Nanobody design against a Burkholderiales universal stress protein

The site on this universal stress protein from Burkholderiales is a mostly helical surface where greasy side chains lie among polar and charged ones. A binder has to cover the hydrophobic parts without burying a polar group that has no partner. The binder here is a 116-residue nanobody (VHH). All structures are models, and their effects on binding are computed rather than measured.

Target sequence: MKILMGVDGSEYTKRMLDFVAAHEDWLGSGNSWTVLHCVPAIPHRAAAFLGTDQVRAFYEADAEAVFKPIREFFKTHPAKPTFVYRIGPAGTHIAKIAERSKHDLIILGTHGHGAVGGLVMGSVTTRVVSLVRTPVLLVR

Starting nanobody: EVQLQASGGGLVQAGGSLRLSCAASRSILSLNYMGWYRQAPGKQRELVASIFGIGKTNYPDSVKGRFAISRDNAENTVYLQMNSLKPEDTAVYYCNTLDGSFRPFWGQGTQVTVSS

Computed backbone of the complex, before any changes:
Amino acid sequence: MKILMGVDGSEYTKRMLDFVAAHEDWLGSGNSWTVLHCVPAIPHRAAAFLGTDQVRAFYEADAEAVFKPIREFFKTHPAKPTFVYRIGPAGTHIAKIAERSKHDLIILGTHGHGAVGGLVMGSVTTRVVSLVRTPVLLVR
Amino acid sequence: EVQLQASGGGLVQAGGSLRLSCAASRSILSLNYMGWYRQAPGKQRELVASIFGIGKTNYPDSVKGRFAISRDNAENTVYLQMNSLKPEDTAVYYCNTLDGSFRPFWGQGTQVTVSS
């Protein structure tokens, strides 16, 4: 399968990785993985203040902070994922990549950073489900 | 509101070293960015060092290898170590931050003067 994993470095990202480790029989070798992180766009005033070079460094640093522990996880996993980041709304980017690259499965957490547990799904998860026909696996 | 206090400026001979400090009024772990800028008379303010929330640093070529930014989370302080100082490093040095909502805050400047 072509698998797209949407990550944000929260505790829900860790739960997704734990799930993958526990299900290596079907989420192991024989799958291609794309790990996607969407960096929130910084406001125009901050971008103007920082300048182009610092803005790029900021986005790269944010993405690498999320990817670094996930790279370590995949060192011991049979798959070698592609790491991709995008700037802006996560729901839209996840949906676009999943549809354009014809992914077979999207793996998401139910919530992200700062989420309070409970009965409500996160806004990114809700948005993706509304936009795609691709199966979505939600890890709680 | 974040308040910043820059200190450590002074007069130093060319080839010497100086360490600037920028103390923040709240935890620097809640800040996305800390930067050191300098402004010489009649010139535009320019970046000399920055550090992002995860510790990634950035330097322009003019100071790369000579200046080092670091932080002490326990003291809520960011430092600028300046080595191999040159007369063209003479300027007022300012520290700056962006909070979690990307609002910019500036400290007062500290004068650095490098004599030949």

Residues are numbered sequentially along each chain, not by an antibody scheme. Every substitution is in the binder, and each mutant is made from and compared with the incumbent, the best design at that point.

In the starting model, the binder's Tyr33, Tyr37 and Ser50 hydrogen-bond to target Gln54. Binder Tyr37, Asn96, Leu98 and Trp106 gather around target Phe49, while binder Phe52 and Phe102 both reach target Phe58.

1. With tyrosine in place of Ser50, the mutant is predicted to perform far worse than the incumbent. The small CDR2 serine hydrogen-bonds to target Gln54, whereas the mutant yields no reliable model of the complex. Tyrosine also has a hydroxyl, but carries it at the end of a large ring that probably does not fit here.

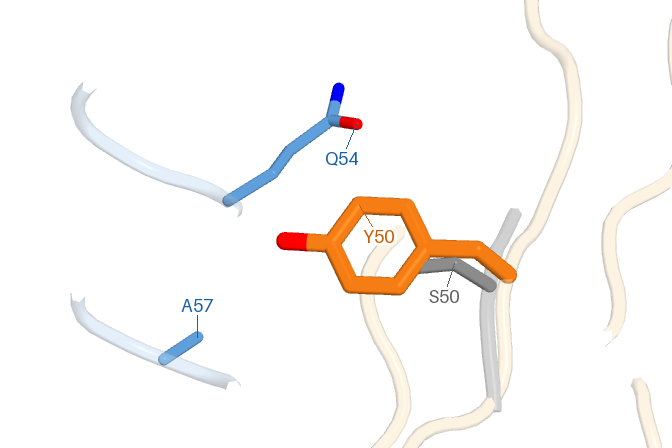
Tyrosine in place of binder Ser50 near target Gln54 and Ala57, with the old side chain gray, the new one orange and target residues blue, as in all close-ups. These views use one predicted model apiece and draw its polar contacts as dashes; a bond that most other predictions lack is treated as absent in the text.

2. According to the model, arginine in place of Leu98 greatly decreases binding. This CDR3 leucine rests against target Phe49 and Leu50, and with arginine the binder cannot be placed reliably. A long, charged side chain is plausibly a poor match for that hydrophobic patch.

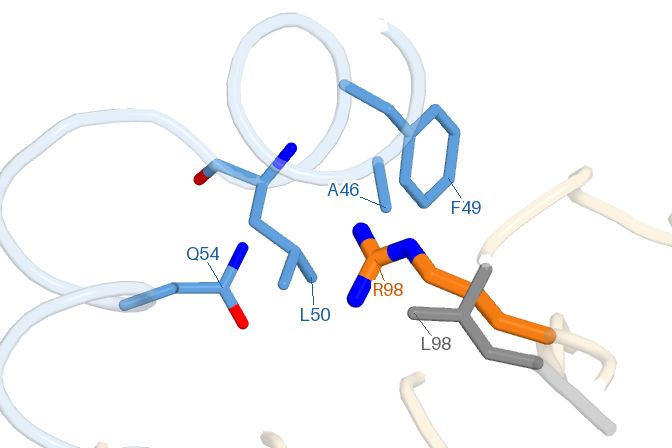
Arginine in place of binder Leu98, laid onto the earlier design's pose, with target Ala46, Phe49, Leu50 and Gln54.

3. Leucine in place of Ser50 likely makes a much looser binder. No dependable binding mode emerges. Leucine is bulkier than serine and its side chain cannot hydrogen-bond to target Gln54, so either size or lost polarity could be responsible.

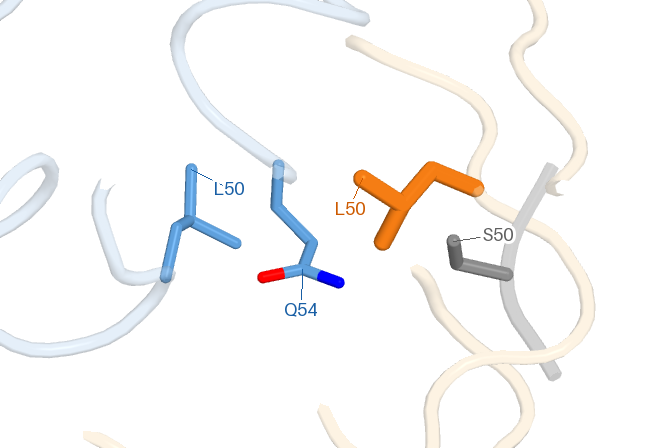
Leucine in place of binder Ser50, with target Leu50 and Gln54.

4. This mutant has tyrosine in place of Asn32, asparagine in place of Tyr33, leucine in place of Ile54 and glutamine in place of Pro104. Predicted binding is far weaker, and the position of the binder becomes uncertain. Of the original residues, only Tyr33 in CDR1 consistently touches the target, meeting Leu50 and hydrogen-bonding to Gln54. Its loss is a plausible cause, but the effects cannot be separated.

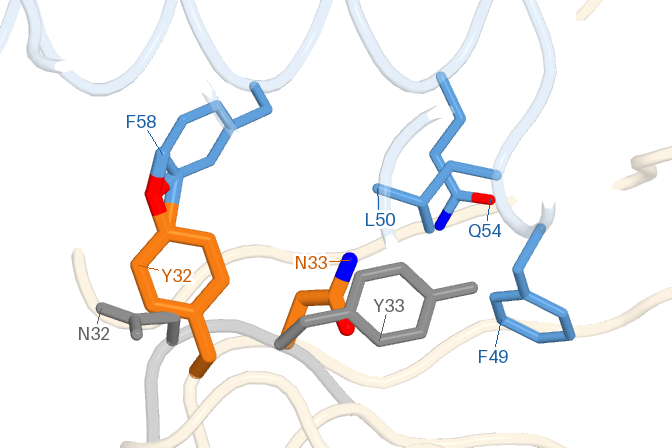
Asparagine in place of binder Tyr33 and tyrosine in place of Asn32, with target Phe49, Leu50, Gln54 and Phe58.

5. Arginine in place of Gly53 is predicted to be highly beneficial for binding. Neither residue makes a lasting contact with the target, so the contacts do not explain the gain. Replacing glycine restricts the backbone and might steady CDR2, though that is conjecture. This mutant becomes the incumbent.

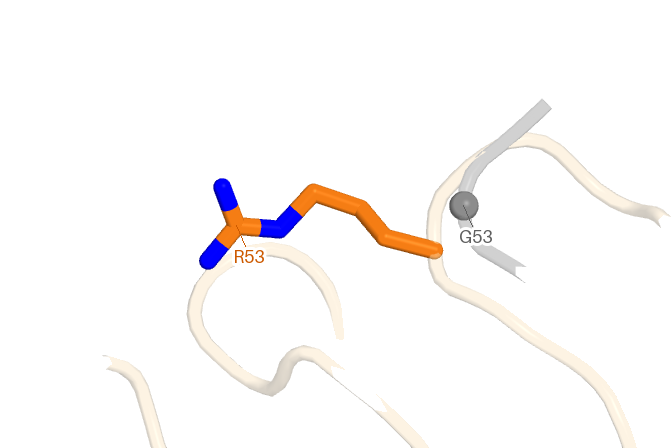
Arginine in place of binder Gly53, with no target residue close enough to be drawn.

6. With tryptophan in place of Phe102, the mutant is predicted to outperform the incumbent. Both CDR3 rings lie against target Ile42, Pro43, Ala46 and Phe58, and the larger indole probably covers this hydrophobic surface more fully. CDR2 also gains contacts: binder Ile54 with target Phe58 and Asp62, and binder Lys56 with target Ala57. Trp102 is carried forward.

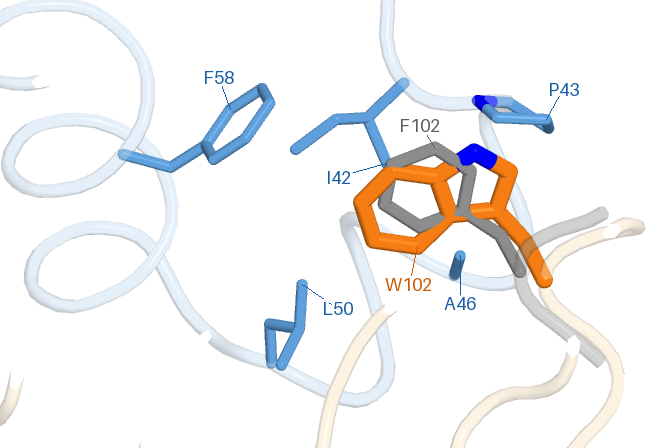
Tryptophan in place of binder Phe102, with target Ile42, Pro43, Ala46, Leu50 and Phe58.

7. In the model, glutamine in place of Pro104 leaves binding essentially unaffected. The CDR3 proline has no regular partner on the target. Glutamine reaches target Phe49, but binder Leu98 loses its hold on that ring, so the changes may cancel. The incumbent keeps Pro104.

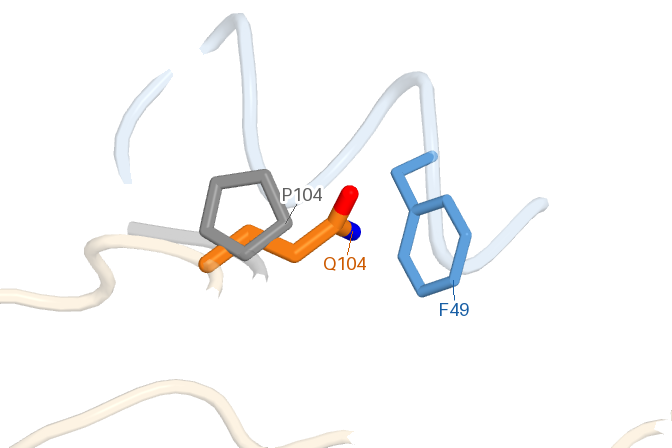
Glutamine in place of binder Pro104, with target Phe49.

8. Tyrosine in place of Ser50, now in the background of Arg53 and Trp102, likely gives a far looser binder. This time the complex can be modelled: the ring touches target Gln54, but the hydrogen bond is gone. Binder Tyr33 and Leu47 lose their packing against Gln54, binder Phe52 trades target Leu50 for Ala57, and binder Ile54 reaches target Ala65. The rearrangement suggests that the ring crowds its neighbours. Ser50 stays.

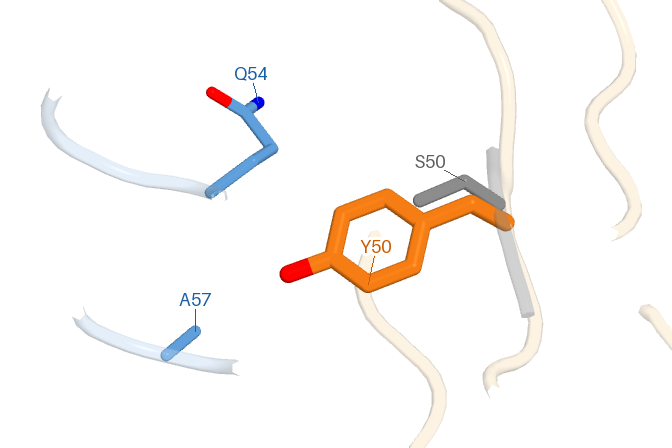
Tyrosine in place of binder Ser50, with target Gln54 and Ala57.

9. With lysine in place of Ser50, computed binding is much weaker. The model finds no convincing placement for the binder. Lysine can donate hydrogen bonds, but it is long and charged. Given the aromatic and aliphatic replacements as well, the simplest inference is that serine suits this spot by being small and able to pair with target Gln54.

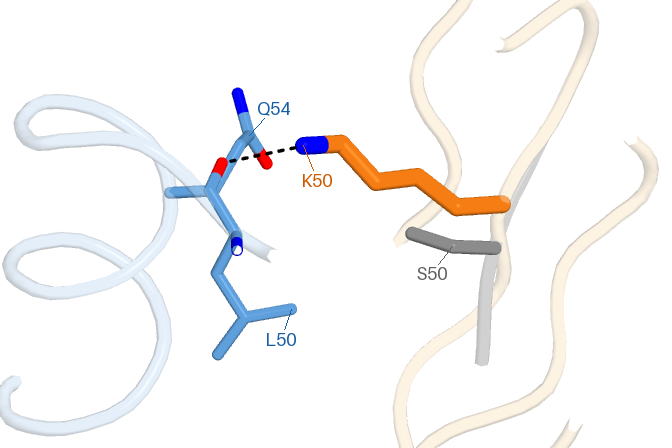
Lysine in place of binder Ser50, with target Leu50 and Gln54.

10. Isoleucine in place of Tyr33, threonine in place of Ile54, phenylalanine in place of Asn58 and phenylalanine in place of Leu98 are together predicted to benefit binding. Binder Ile33 gives up tyrosine's hydrogen bond to target Gln54, keeps target Leu50 and adds target Phe58. Binder Thr54 retains target Ala61 and Asp62 but leaves target Phe58. Where binder Asn58 only grazes target Gln54 and Ala57, the new ring lies against both and Asp53. Binder Phe98 adds target Ala46 to Phe49 and Leu50.

Elsewhere, binder Arg53 now meets target Phe58 and forms a salt bridge with target Asp62. Binder Phe52 exchanges target Leu50 for Ala57, while binder Leu47 and Lys56 lose target Gln54 and Ala57, respectively. Broader hydrophobic coverage and the ion pair could both contribute, but no single substitution can take the credit. All four pass into the new incumbent.

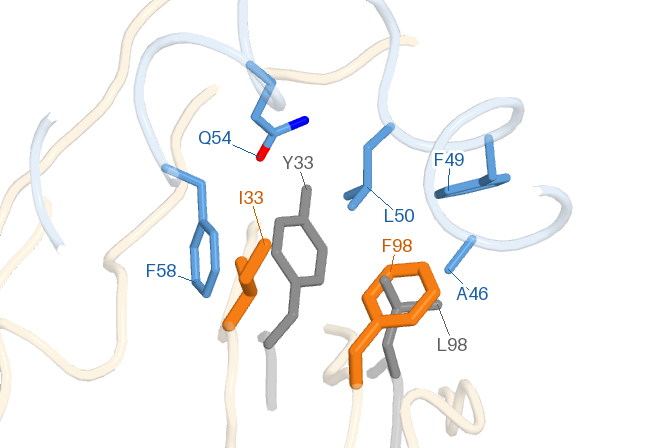
Isoleucine in place of binder Tyr33 and phenylalanine in place of Leu98, with target Ala46, Phe49, Leu50, Gln54 and Phe58.

11. With glutamine in place of Phe52, the mutant is expected to fall far short of the incumbent. The CDR2 ring spans target Gln54, Ala57 and Phe58, of which glutamine keeps only Phe58. Binder Leu47 regains target Gln54, but binder Arg53 loses target Phe58, binder Thr54 loses target Asp62, and binder Phe58 loses target Ala57. The ring appears to hold the surrounding loop against the helix in a way that a flexible amide cannot.

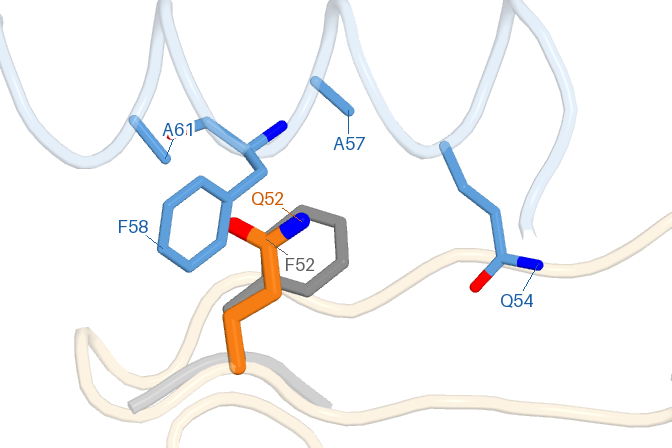
Glutamine in place of binder Phe52, with target Gln54, Ala57, Phe58 and Ala61.

12. The model indicates that threonine in place of Ser30 makes no real difference to binding. Neither side chain engages the target from this CDR1 position, so the added methyl group presumably has nothing to cover. Ser30 is retained.

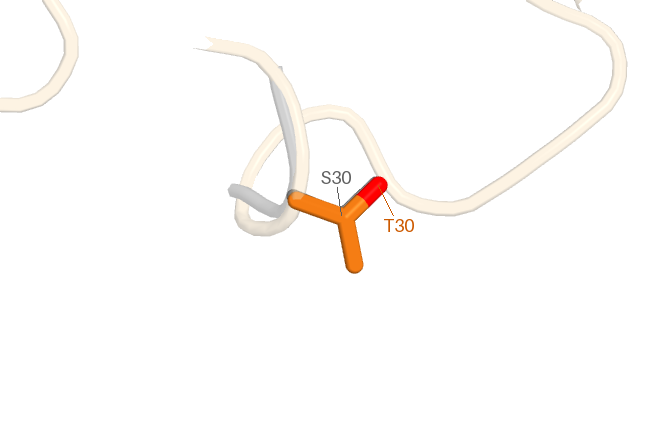
Threonine in place of binder Ser30, with no target residue near enough to be drawn.

13. Glutamate in place of Trp102 likely loosens binding. Glutamate keeps target Pro43, touches target Arg45 and hydrogen-bonds to its backbone, but abandons target Ile42, Ala46 and Phe58. Binder Asn32 and Phe52 pick up target Phe58 and Ala61, respectively, while binder Arg53 and Thr54 lose those same partners. The new polar contact apparently does not repay the loss of hydrophobic cover, and Trp102 stays.

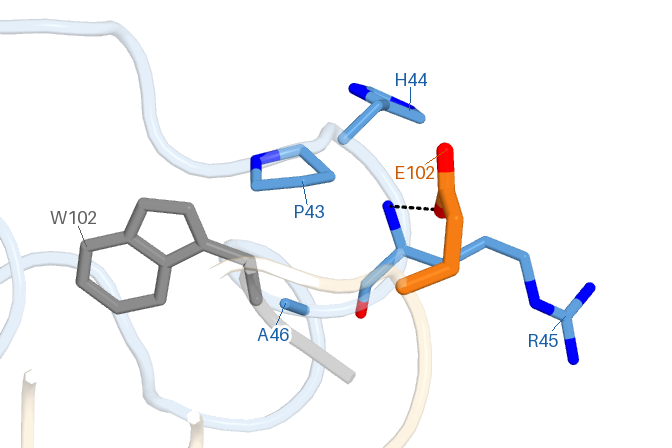
Glutamate in place of binder Trp102, with the old binder laid onto the new pose, beside target Pro43, His44, Arg45 and Ala46.

14. With isoleucine in place of Met34, predicted binding is about the same. This CDR1 position usually points into a nanobody's core, and neither hydrophobic residue makes a persistent contact with the target. The incumbent is unchanged.

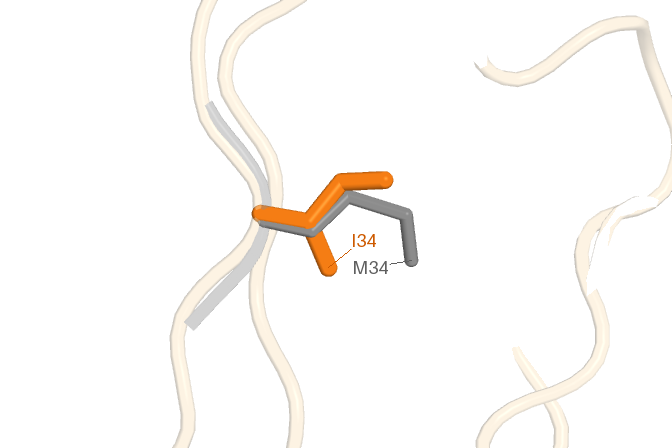
Isoleucine in place of binder Met34, with no target residue close enough to be shown.

15. Histidine in place of Phe98 is predicted to be neutral for binding. The smaller ring still meets target Phe49 and Leu50 but loses Ala46, which suggests that this last contact matters little. Unlike arginine, histidine is compact and mostly uncharged at neutral pH, which may be why it is tolerated. Phe98 remains.

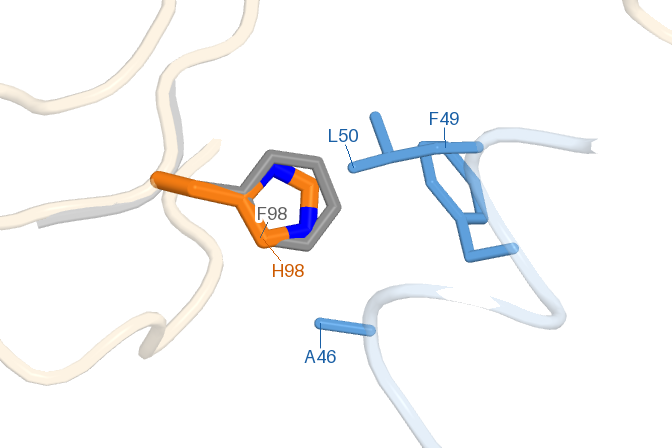
Histidine in place of binder Phe98, with target Ala46, Phe49 and Leu50.

The best design overall is mutant 10, which differs from the start by Ile33, Arg53, Thr54, Phe58, Phe98 and Trp102. Its interface is modelled with confidence, and it is predicted to bind far better than the starting nanobody.

Final nanobody: EVQLQASGGGLVQAGGSLRLSCAASRSILSLNIMGWYRQAPGKQRELVASIFRTGKTFYPDSVKGRFAISRDNAENTVYLQMNSLKPEDTAVYYCNTFDGSWRPFWGQGTQVTVSS

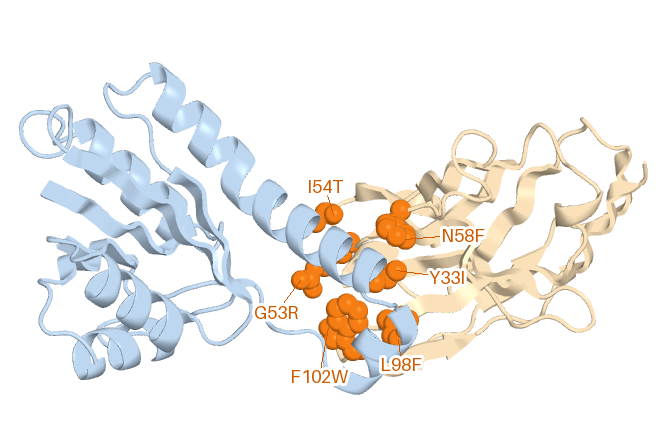
The whole final complex, with the target pale blue, the binder pale orange and the side chains that differ from the start as orange spheres.

For this target, the predictions favor hydrophobic cover around a small polar anchor. The anchor is binder Ser50, hydrogen-bonded to target Gln54. Binder position 52 does best with its aromatic ring across target Gln54, Ala57 and Phe58. Position 102 favors a large aromatic over target Ile42, Pro43, Ala46 and Phe58, with tryptophan ahead of phenylalanine. Position 98 accepts leucine, phenylalanine or histidine against target Phe49 and Leu50, with framework Tyr37 and Trp106 also flanking Phe49.

Arginine is strongly favored over glycine at binder position 53, although its gain appears before its salt bridge to target Asp62 does. Binder Ile33, Thr54 and Phe58 are supported only as part of a group, and the substitutions tried singly at 30, 34 and 104 offer nothing. The predictions argue against bulky or long side chains at binder position 50, glutamine at 52, and charged residues at 98 or 102, where the binder faces the target's hydrophobic patches.